Changing a minibinder against NarL, round by round

The starting design is a 66-residue minibinder that lays two helices against its target, the nitrate/nitrite response regulator protein NarL from Sutterellaceae. All structures and binding effects described here are computed, not measured.

Target sequence: MTQAGENSRKSCVVIVDGSPLFREALARLLHADDDFGNVAETGDKQLGMFYIDRLQPDLVIVDMHMKKGAAIELLRYAKALHNPARVIMMTDRDDSEELMATVQLQAEGYLSKLIEVQELLSQIKRVCNGKVVVSNRLMAALTRAFRDDTGEVDRDLNCLTSREKDVLKCLSIGMSNQQTGEYLSIQLGTVKVHVKHILKKMGFASRTQAALWARDRGVTI

Starting design: SSRSLSPARRARLIRIYSRFYDAISEQLPEELAASSGGDDDDEDRQYREELRDALAVLESKLRELQ

In silico complex, binder last:
């Protein structure tokens, strides 16, 4: 697995974490280790994004509990690089929905800030060598996240009315609202209401998601 | 295929779940080697059950995505 993964180059790291004590301690730990070269740290999301752009890091370590949405945005940003960085999410909470969002964005590490310093360093090095790592404290939460994830919300057509099911079937084959209304002999405005209700009742984020879900499940004309 | 999303998303999920499966599988032999305890190892036994549960869930998800 890592027999060819000997790190012959020093890794560049960006740390974004709102806790000054933690991020400074982590930066010092990495600076003292021969495997790491340039280590930048900040508590600010925007400066973190600037460092990611400027330094093109091999690894980004992100606090999951920064301001709302900041960790996800930093993860997306790091993964959008031409050479995507590996990303470790640091957390003291076990929120399975939040963890699953980062799993789908392909973060590689899920580490508690409560682990021992030498274990933290060891797991960071494993991520730099291409491994996925999960600290013991987060295993149950990630398992719940895996169990609950279907790529879409697990959905039951029985929450829809007969008319809503008919509309969903039309969406699945790419019909417009106008075409749907003509096919089902209902007004355009009625189709729009049904689409809104389908999205709400079934938890779809968009019309496109609903159409793809229905097509993939054989819910079609 | 009867997957819920596009082929690209399906392939990505297979890759993601496989990586986690491999990572967790690497931990389980170490936990089995520590099977010398009795009731005073309740924390270790609970963790081994969590690893087995995680592997079972991931195996099921991978099977669904085939």
């Amino acid at each position: 697995m890592t027999q060819a993964g000997e790190n012959s180059r020093k890794s560049c790291v960006v740390i974004v974490d709102g806790s000054p004590l933690f991020r400074e301690a982590l930066a010092r730990l990495l600076h003292a280790d021969d495997d790491f070269g340039n280590v930048a740290e900040t508590g600010d999301k925007q400066l973190g994004m600037f460092y990611i752009d400027r330094l093109q890091p091999d690894l980004v370590i992100v606090d999951m509990h920064m301001k709302k949405g900041a960790a996800i945005e930093l993860l997306r940003y790091a993964k959008a690089l031409h050479n995507p960085a590996r990303v470790i999410m640091m957390t003291d909470r076990d929120d399975s929905e939040e963890l699953m969002a980062t799993v789908q964005l392909q973060a590689e590490g899920y580490l508690s800030k409560l682990i021992e310093v030498q274990e933290l360093l060891s797991q960071i090095k494993r991520v730099c060598n291409g491994k996925v790592v999960v600290s013991n404290r987060l295993m149950a939460a990630l398992t719940r996240a895996f169990r609950d994830d279907t790529g879409e919300v697990d959905r039951d057509l029985n929450c829809l009315t007969s008319r809503e099911k008919d509309v969903l079937k039309c969406l699945s084959i790419g019909m417009s609202n106008q075409q749907t209304g003509e096919y089902l002999s209902i007004q355009l405005g009625t189709v729009k209401v049904h689409v809104k209700h389908i999205l709400k009742k079934m938890g779809f984020a968009s019309r496109t998601q609903a159409a793809l879900w229905a097509r993939d499940r054989g819910v079609t004309i | 295929s009867s997957r819920s999303l596009s082929p690209a998303r399906r392939a990505r999920l297979i890759r993601i779940y496989s990586r986690f499966y491999d990572a967790i599988s690497e931990q389980l032999p170490e936990e089995l080697a520590a099977s010398s305890g009795g009731d005073d190892d309740d924390e270790d036994r609970q963790y081994r059950e969590e690893l087995r549960d995680a592997l079972a869930v991931l195996e099921s998800k991978l099977r669904e995505l085939q």

On the binder's first helix, Phe20 sits in a hydrophobic patch formed by the target's Val103, Tyr110, Val132, Val134 and Phe146. The second helix follows a target helix bearing Met139, Thr143, Phe146 and Arg147, while the binder's N-terminal loop lies near a target loop around Gly151. Each round changes the template, meaning the best design so far, and is judged against it.

Round 1 changes glutamate 26 to arginine and alanine 54 to serine, and comes out behind in the prediction. On the first helix, Glu26 forms salt bridges with the target's Arg126 and Lys131, whereas arginine puts a positive charge beside that lysine. On the second, Ser54 stays against the target's Thr143 and adds a hydrogen bond to it. Either charge repulsion or a polar group in greasy surroundings could be the cost. Neither change is kept.

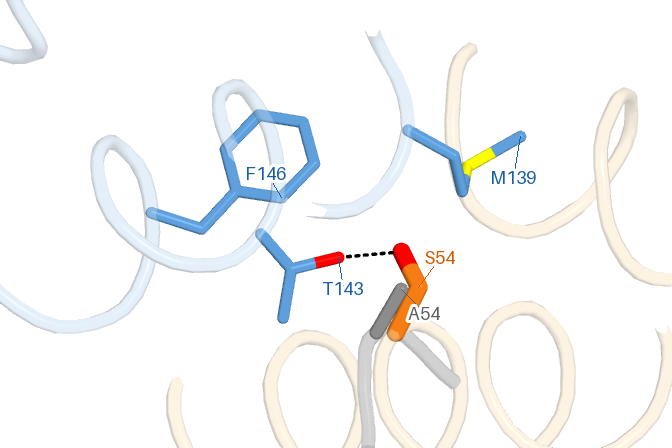
Alanine 54 to serine, with the old side chain in gray, the new one in orange and the target's Met139, Thr143 and Phe146 in blue. Throughout, dashed lines are the polar contacts of just the one model drawn; the discussion ignores those that don't recur across predictions.

Round 2 changes leucine 5 to methionine and arginine 12 to glutamine, leaving predicted binding about the same. In the loop, methionine only grazes the target's Gly151, where leucine rests more firmly. Position 12, on the first helix, is at the fringe of the target's Gln104 and Gln106 with either side chain, so little seems to be at stake. The template stays.

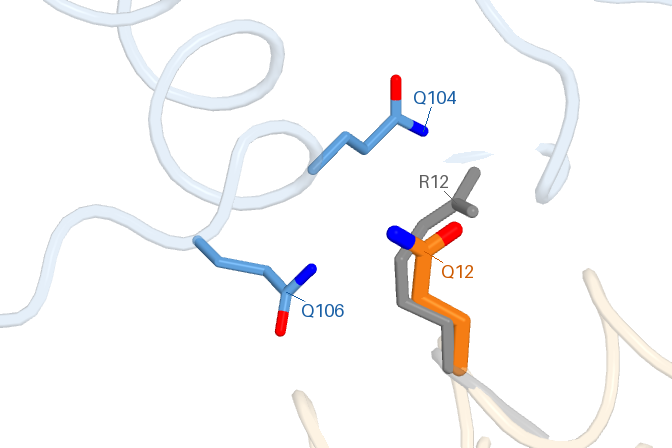
Arginine 12 to glutamine, beside the target's Gln104 and Gln106.

Round 3 changes phenylalanine 20 to leucine and tyrosine 47 to phenylalanine, for a large predicted loss. The model cannot place this variant reliably, so only the old contacts offer clues. Leucine removes the ring from the hydrophobic patch, and Phe47, on the second helix, lacks the hydroxyl available to bond with the target's Asn136. Either could matter, and both are dropped.

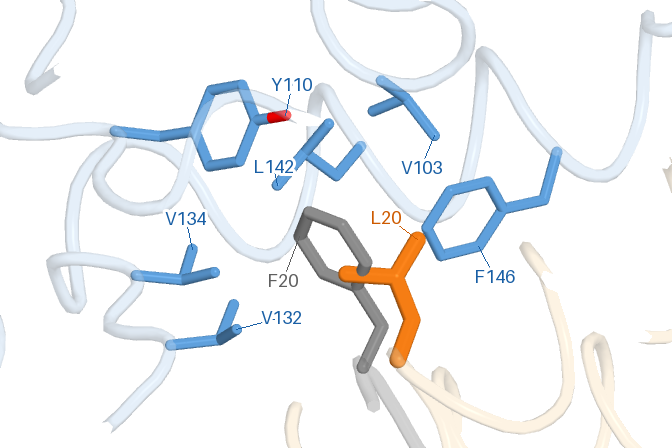
Phenylalanine 20 to leucine, among the target's Val103, Tyr110, Val132, Val134 and Phe146.

Round 4, serine 2 to phenylalanine with glutamate 50 to asparagine, comes out ahead in the prediction. Ser2 has no steady partner, but Phe2 lies along the target's Asp149, Thr150 and Gly151. On the second helix, Asn50 settles against the target's Met139, which glutamate only brushes. The binder's Arg9 also gains a hydrogen bond to the Gly151 backbone, although its Tyr47 loses the one to Asn136. A better hold on the target loop may contribute, but the changes cannot be separated. Both enter the template.

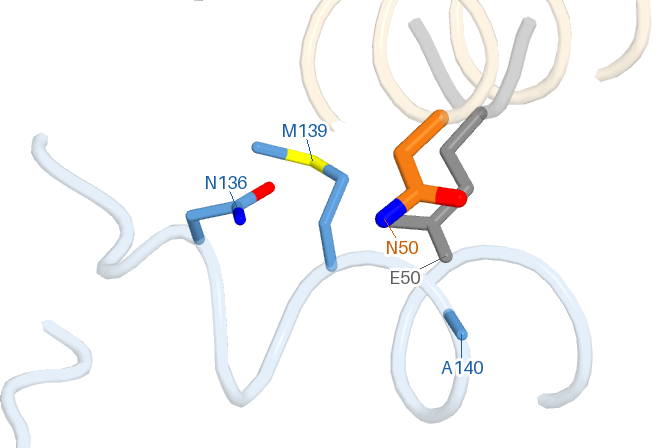
Glutamate 50 to asparagine, near the target's Asn136, Met139 and Ala140.

Round 5 changes phenylalanine 2 to leucine and lysine 61 to leucine, and is predicted to impair binding. Along the target loop, Leu2 holds only Thr150. On the second helix, Lys61 donates hydrogen bonds to the target backbone at Phe146, Arg147 and Asp149, while a leucine side chain has no donor and simply leans on Phe146. Both changes plausibly loosen this end of the interface, and neither is kept.

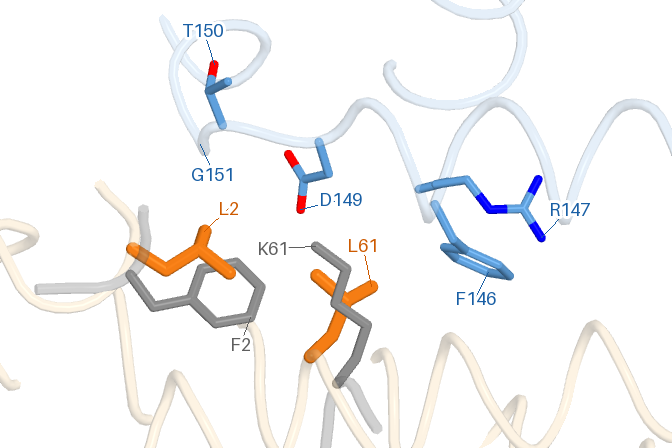
Phenylalanine 2 to leucine and lysine 61 to leucine, with the target's Phe146, Arg147, Asp149, Thr150 and Gly151.

In round 6, tyrosine 17 to leucine and arginine 19 to valine are together predicted to destabilize the complex. Both lie on the first helix. Leu17 still meets the target's Phe146 but gives up tyrosine's contact with Met100 and hydrogen bond to Asp149. Val19 touches the target's Val132, as arginine does. The contacts point toward the lost tyrosine without proving it responsible, and the template is unchanged.

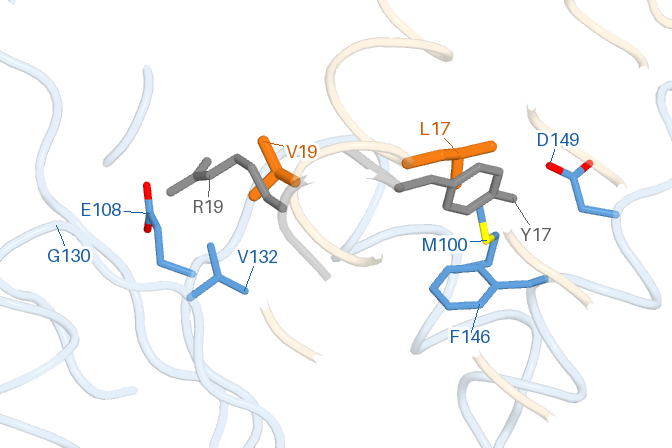
Tyrosine 17 to leucine and arginine 19 to valine, with the target's Met100, Val132, Phe146 and Asp149.

Round 7 changes only valine 57 to lysine, and the binder is far less likely to bind, by the model. Val57, on the second helix, nestles among the target's Thr143, Phe146 and Arg147. No dependable placement emerges for the variant, but a long, charged side chain probably fits this snug site poorly, especially beside an arginine. Valine stays.

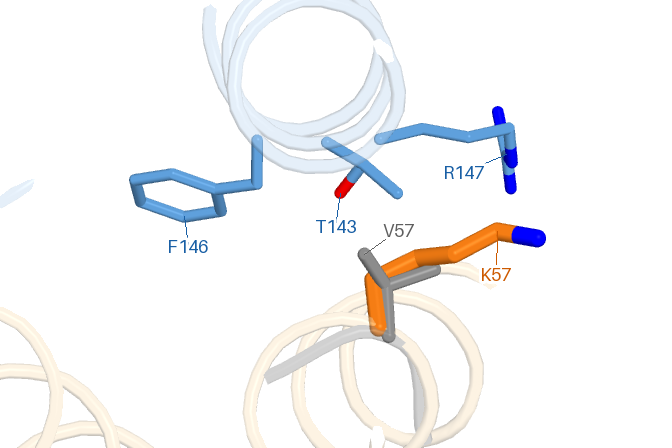
Valine 57 to lysine, overlaid on the earlier design's pose, with the target's Thr143, Phe146 and Arg147.

Round 8, leucine 58 to glutamine, comes out far behind in the prediction and is discarded. This second-helix position touches the target's Phe146 before and after, and the binder's Tyr17 loses contact with the target's Met100. These differences hardly explain so large an effect. One possibility is the cost of burying a polar amide where a hydrocarbon had been.

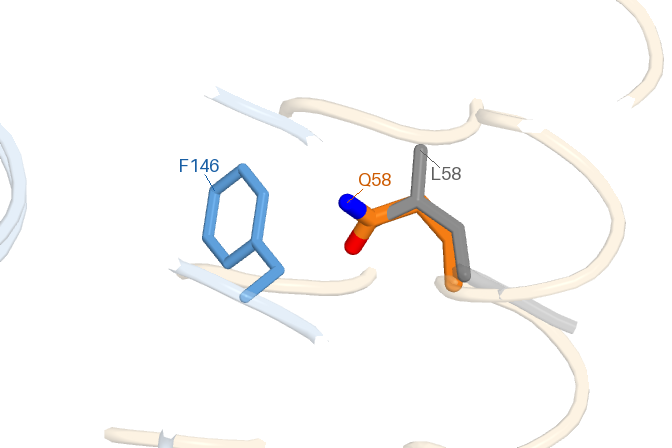
Leucine 58 to glutamine, beside the target's Phe146.

Round 9 pairs phenylalanine 20 to threonine with lysine 61 to leucine, and is predicted to impair binding severely. How the variant sits is uncertain. Small, polar threonine presumably leaves much of the hydrophobic patch uncovered, while leucine cannot replace lysine's hydrogen bonds to the target backbone. The template stands.

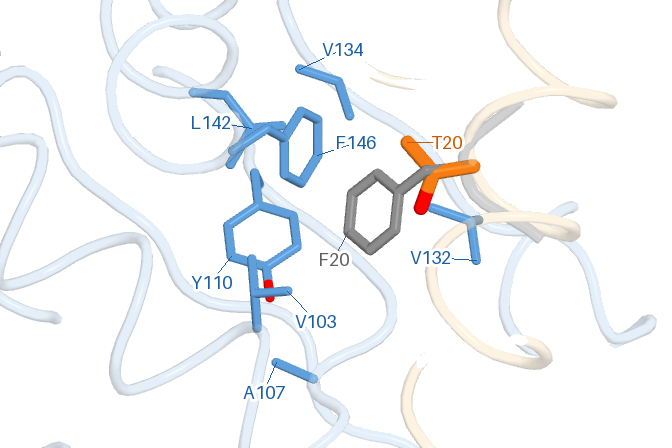
Phenylalanine 20 to threonine, overlaid on the earlier design's pose, with the target's Val103, Tyr110, Val132, Val134 and Phe146.

Round 10 changes serine 1 to alanine and alanine 54 to phenylalanine, for a predicted gain. Ala54 reaches only the target's Met139, whereas Phe54 spans Met139, Leu142, Thr143 and Phe146. Residue 1, at the tip of the loop, makes only glancing contact either way. Hydrogen bonds also appear between the backbones of binder Arg3 and target Thr150, and between binder Asn50 and target Asn136. Fuller cover of the largely nonpolar helix face is the likeliest explanation, though it is not tested alone. Both changes are carried forward.

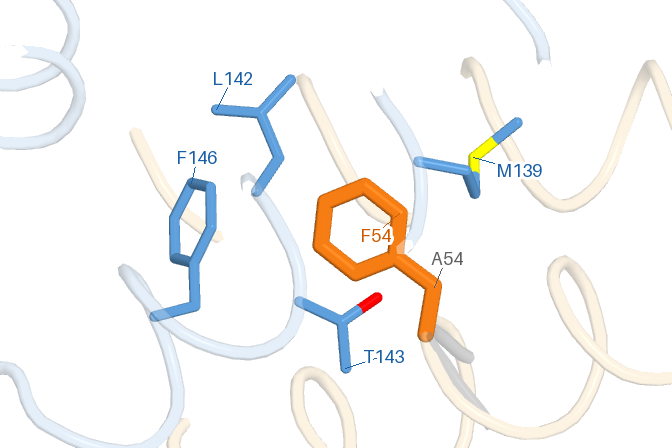
Alanine 54 to phenylalanine, with the target's Met139, Leu142, Thr143 and Phe146.

Round 11, proline 29 to arginine, is predicted to stabilize the complex. Neither residue makes lasting contact with the target, but the neighboring Glu30 gains a salt bridge to the target's Arg126. Proline lacks the backbone amide hydrogen that helices use, so replacing it may steady the first helix and help position Glu30. Arg29 joins the template.

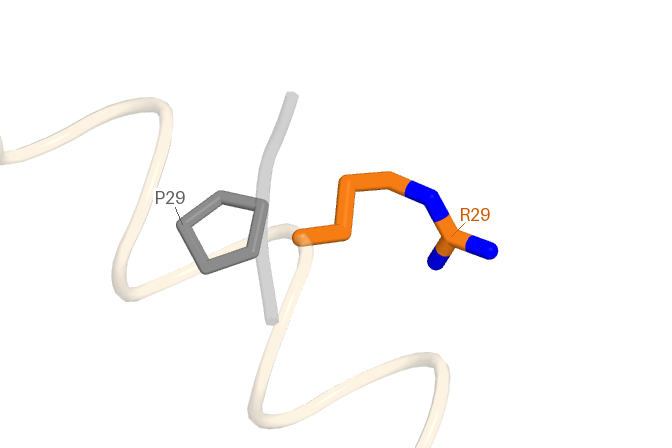
Proline 29 to arginine, with no target residue near enough to draw.

Round 12 changes arginine 3 to serine and phenylalanine 54 to alanine, and the result is a predicted loss. Arg3 has a backbone hydrogen bond with the target's Thr150 and a salt bridge with Glu152, and serine keeps neither. Ala54 again reaches only Met139 on the target helix. Either loss could account for the outcome, and the template retains Arg3 and Phe54.

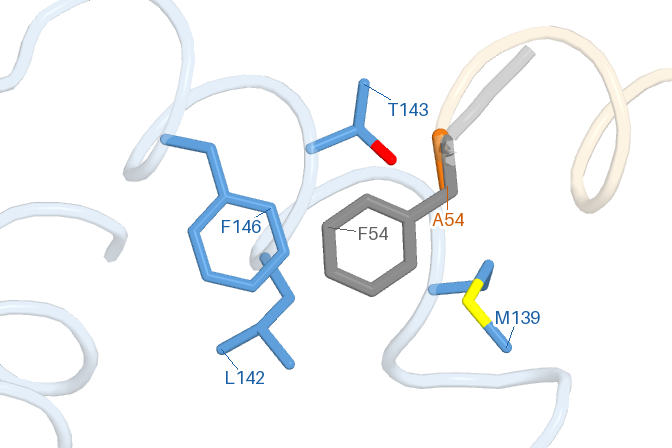
Phenylalanine 54 to alanine, with the target's Met139, Leu142, Thr143 and Phe146.

Round 13, arginine 9 to tryptophan with leucine 51 to isoleucine, comes out about level in the prediction. On the first helix, Trp9 preserves arginine's hydrogen bond to the target's Gly151 backbone and its contact with Val153, and rests against Gln104 instead of bonding to it. On the second, Ile51 meets the target's Met139 more lightly than leucine. These effects may be small or may cancel. Neither change is adopted.

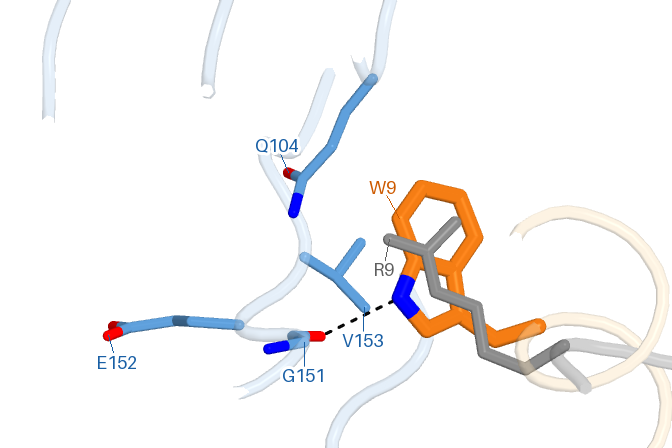
Arginine 9 to tryptophan, near the target's Gln104, Gly151, Glu152 and Val153.

Round 14 changes tyrosine 17 to methionine and phenylalanine 20 to tryptophan, making the design less likely to bind, by the model. Trp20 covers the same patch as phenylalanine and also reaches the target's Leu142. Met17 stays on the target's Phe146 but loses the hydrogen bond to Asp149, and the backbone bond from binder Arg3 to target Thr150 disappears too. Lost polar contacts or crowding by the larger ring could be responsible. The pair is set aside.

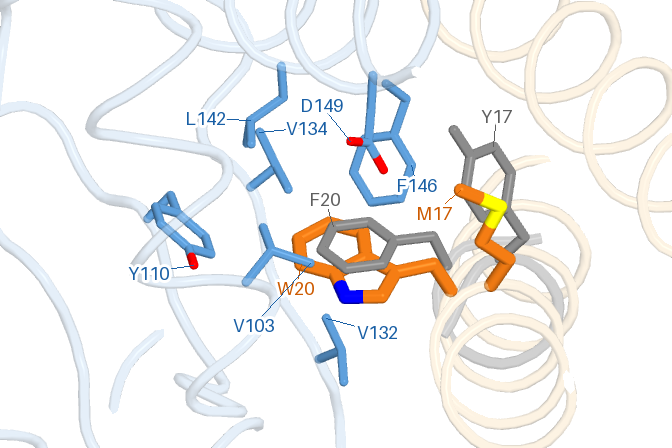
Phenylalanine 20 to tryptophan and tyrosine 17 to methionine, with the target's Tyr110, Val134, Leu142, Phe146 and Asp149.

Round 15 changes glutamate 26 to lysine, with little effect on predicted binding. The salt bridge to the target's Lys131 gives way to a faint contact, so it appears dispensable in this template, which stays as it is. That weakens the charge explanation for round 1 and raises suspicion of Ser54, although both the template and the replacement residue differ.

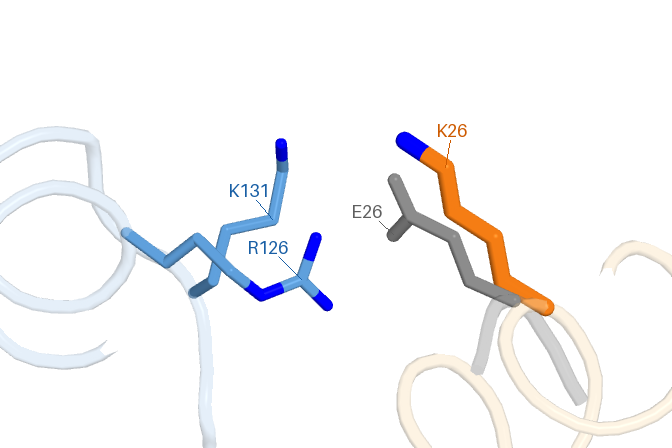
Glutamate 26 to lysine, near the target's Arg126 and Lys131.

In round 16, arginine 12 to phenylalanine and phenylalanine 20 to histidine bring no clear predicted gain or loss. Position 12 trades a hydrogen bond to the target's Gln104 backbone for contact with Gln106. Within the target patch, His20 holds only Val132 and Phe146. Its flat ring may preserve what leucine and threonine cannot, or new contacts, including binder Leu13 with target Gly151, may compensate. The template is retained.

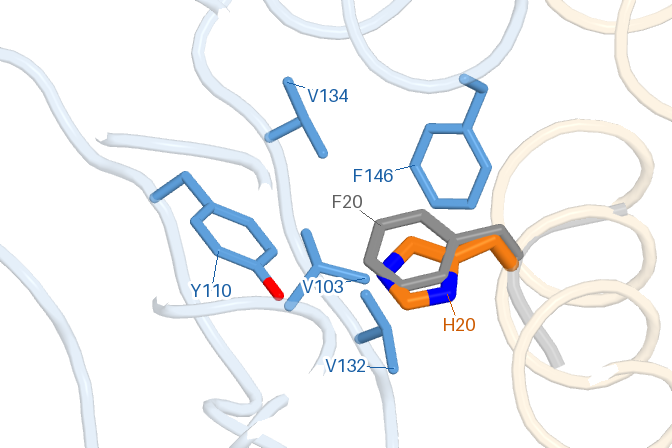
Phenylalanine 20 to histidine, among the target's Val103, Tyr110, Val132, Val134 and Phe146.

Round 17, lysine 61 to arginine, is roughly neutral in the prediction. Lysine here bonds to the target backbone at Arg147 and Asp149, and arginine does so at Phe146 and Asp149. Either donor seems to serve, even though the binder's Arg9 loses its hydrogen bonds to the target's Gln104 and Gly151. Lysine stays.

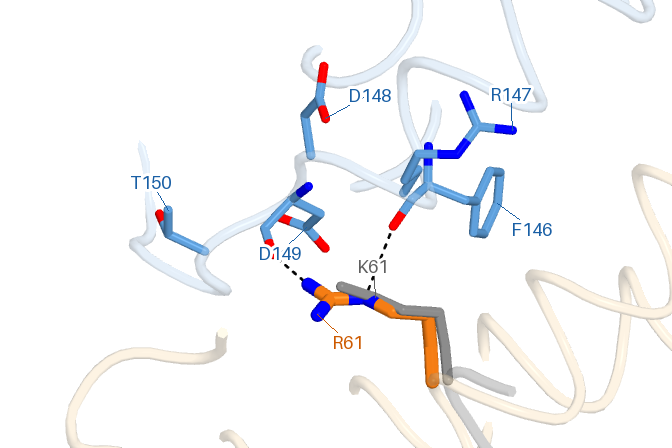
Lysine 61 to arginine, beside the target's Phe146, Arg147 and Asp149.

The best design overall is the template from round 11, which comes out far ahead of the start in the prediction and has a confidently modelled interface. It carries serine 1 to alanine, serine 2 to phenylalanine, proline 29 to arginine, glutamate 50 to asparagine and alanine 54 to phenylalanine.

Final design: AFRSLSPARRARLIRIYSRFYDAISEQLREELAASSGGDDDDEDRQYRENLRDFLAVLESKLRELQ

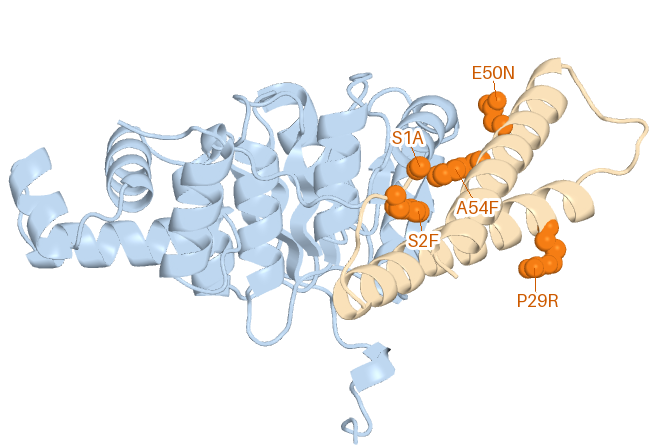
The whole final complex, with the target in pale blue, the binder in pale orange and side chains that differ from the start as orange spheres.

The predictions favor a binder that surrounds the target's Phe146 and the adjoining hydrophobic surface with nonpolar side chains: a moderately sized aromatic ring at 20, phenylalanine at 54, valine at 57 and leucine at 58. Along the target's loop, they favor Phe2 and Arg3, a hydrogen-bonding tyrosine at 17, and lysine or arginine at 61 to reach the backbone. At 29 they prefer arginine to proline, probably for the sake of the helix. Binder positions 5, 9, 12, 26 and 51 appear more forgiving.

The clearest things to avoid are lysine at 57 and glutamine at 58, each a large predicted loss on its own. With less certainty, because the changes come in pairs, the predictions also disfavor removing the ring at 20, leaving a small residue at 54, and giving up the hydrogen bond donors at 17 and 61.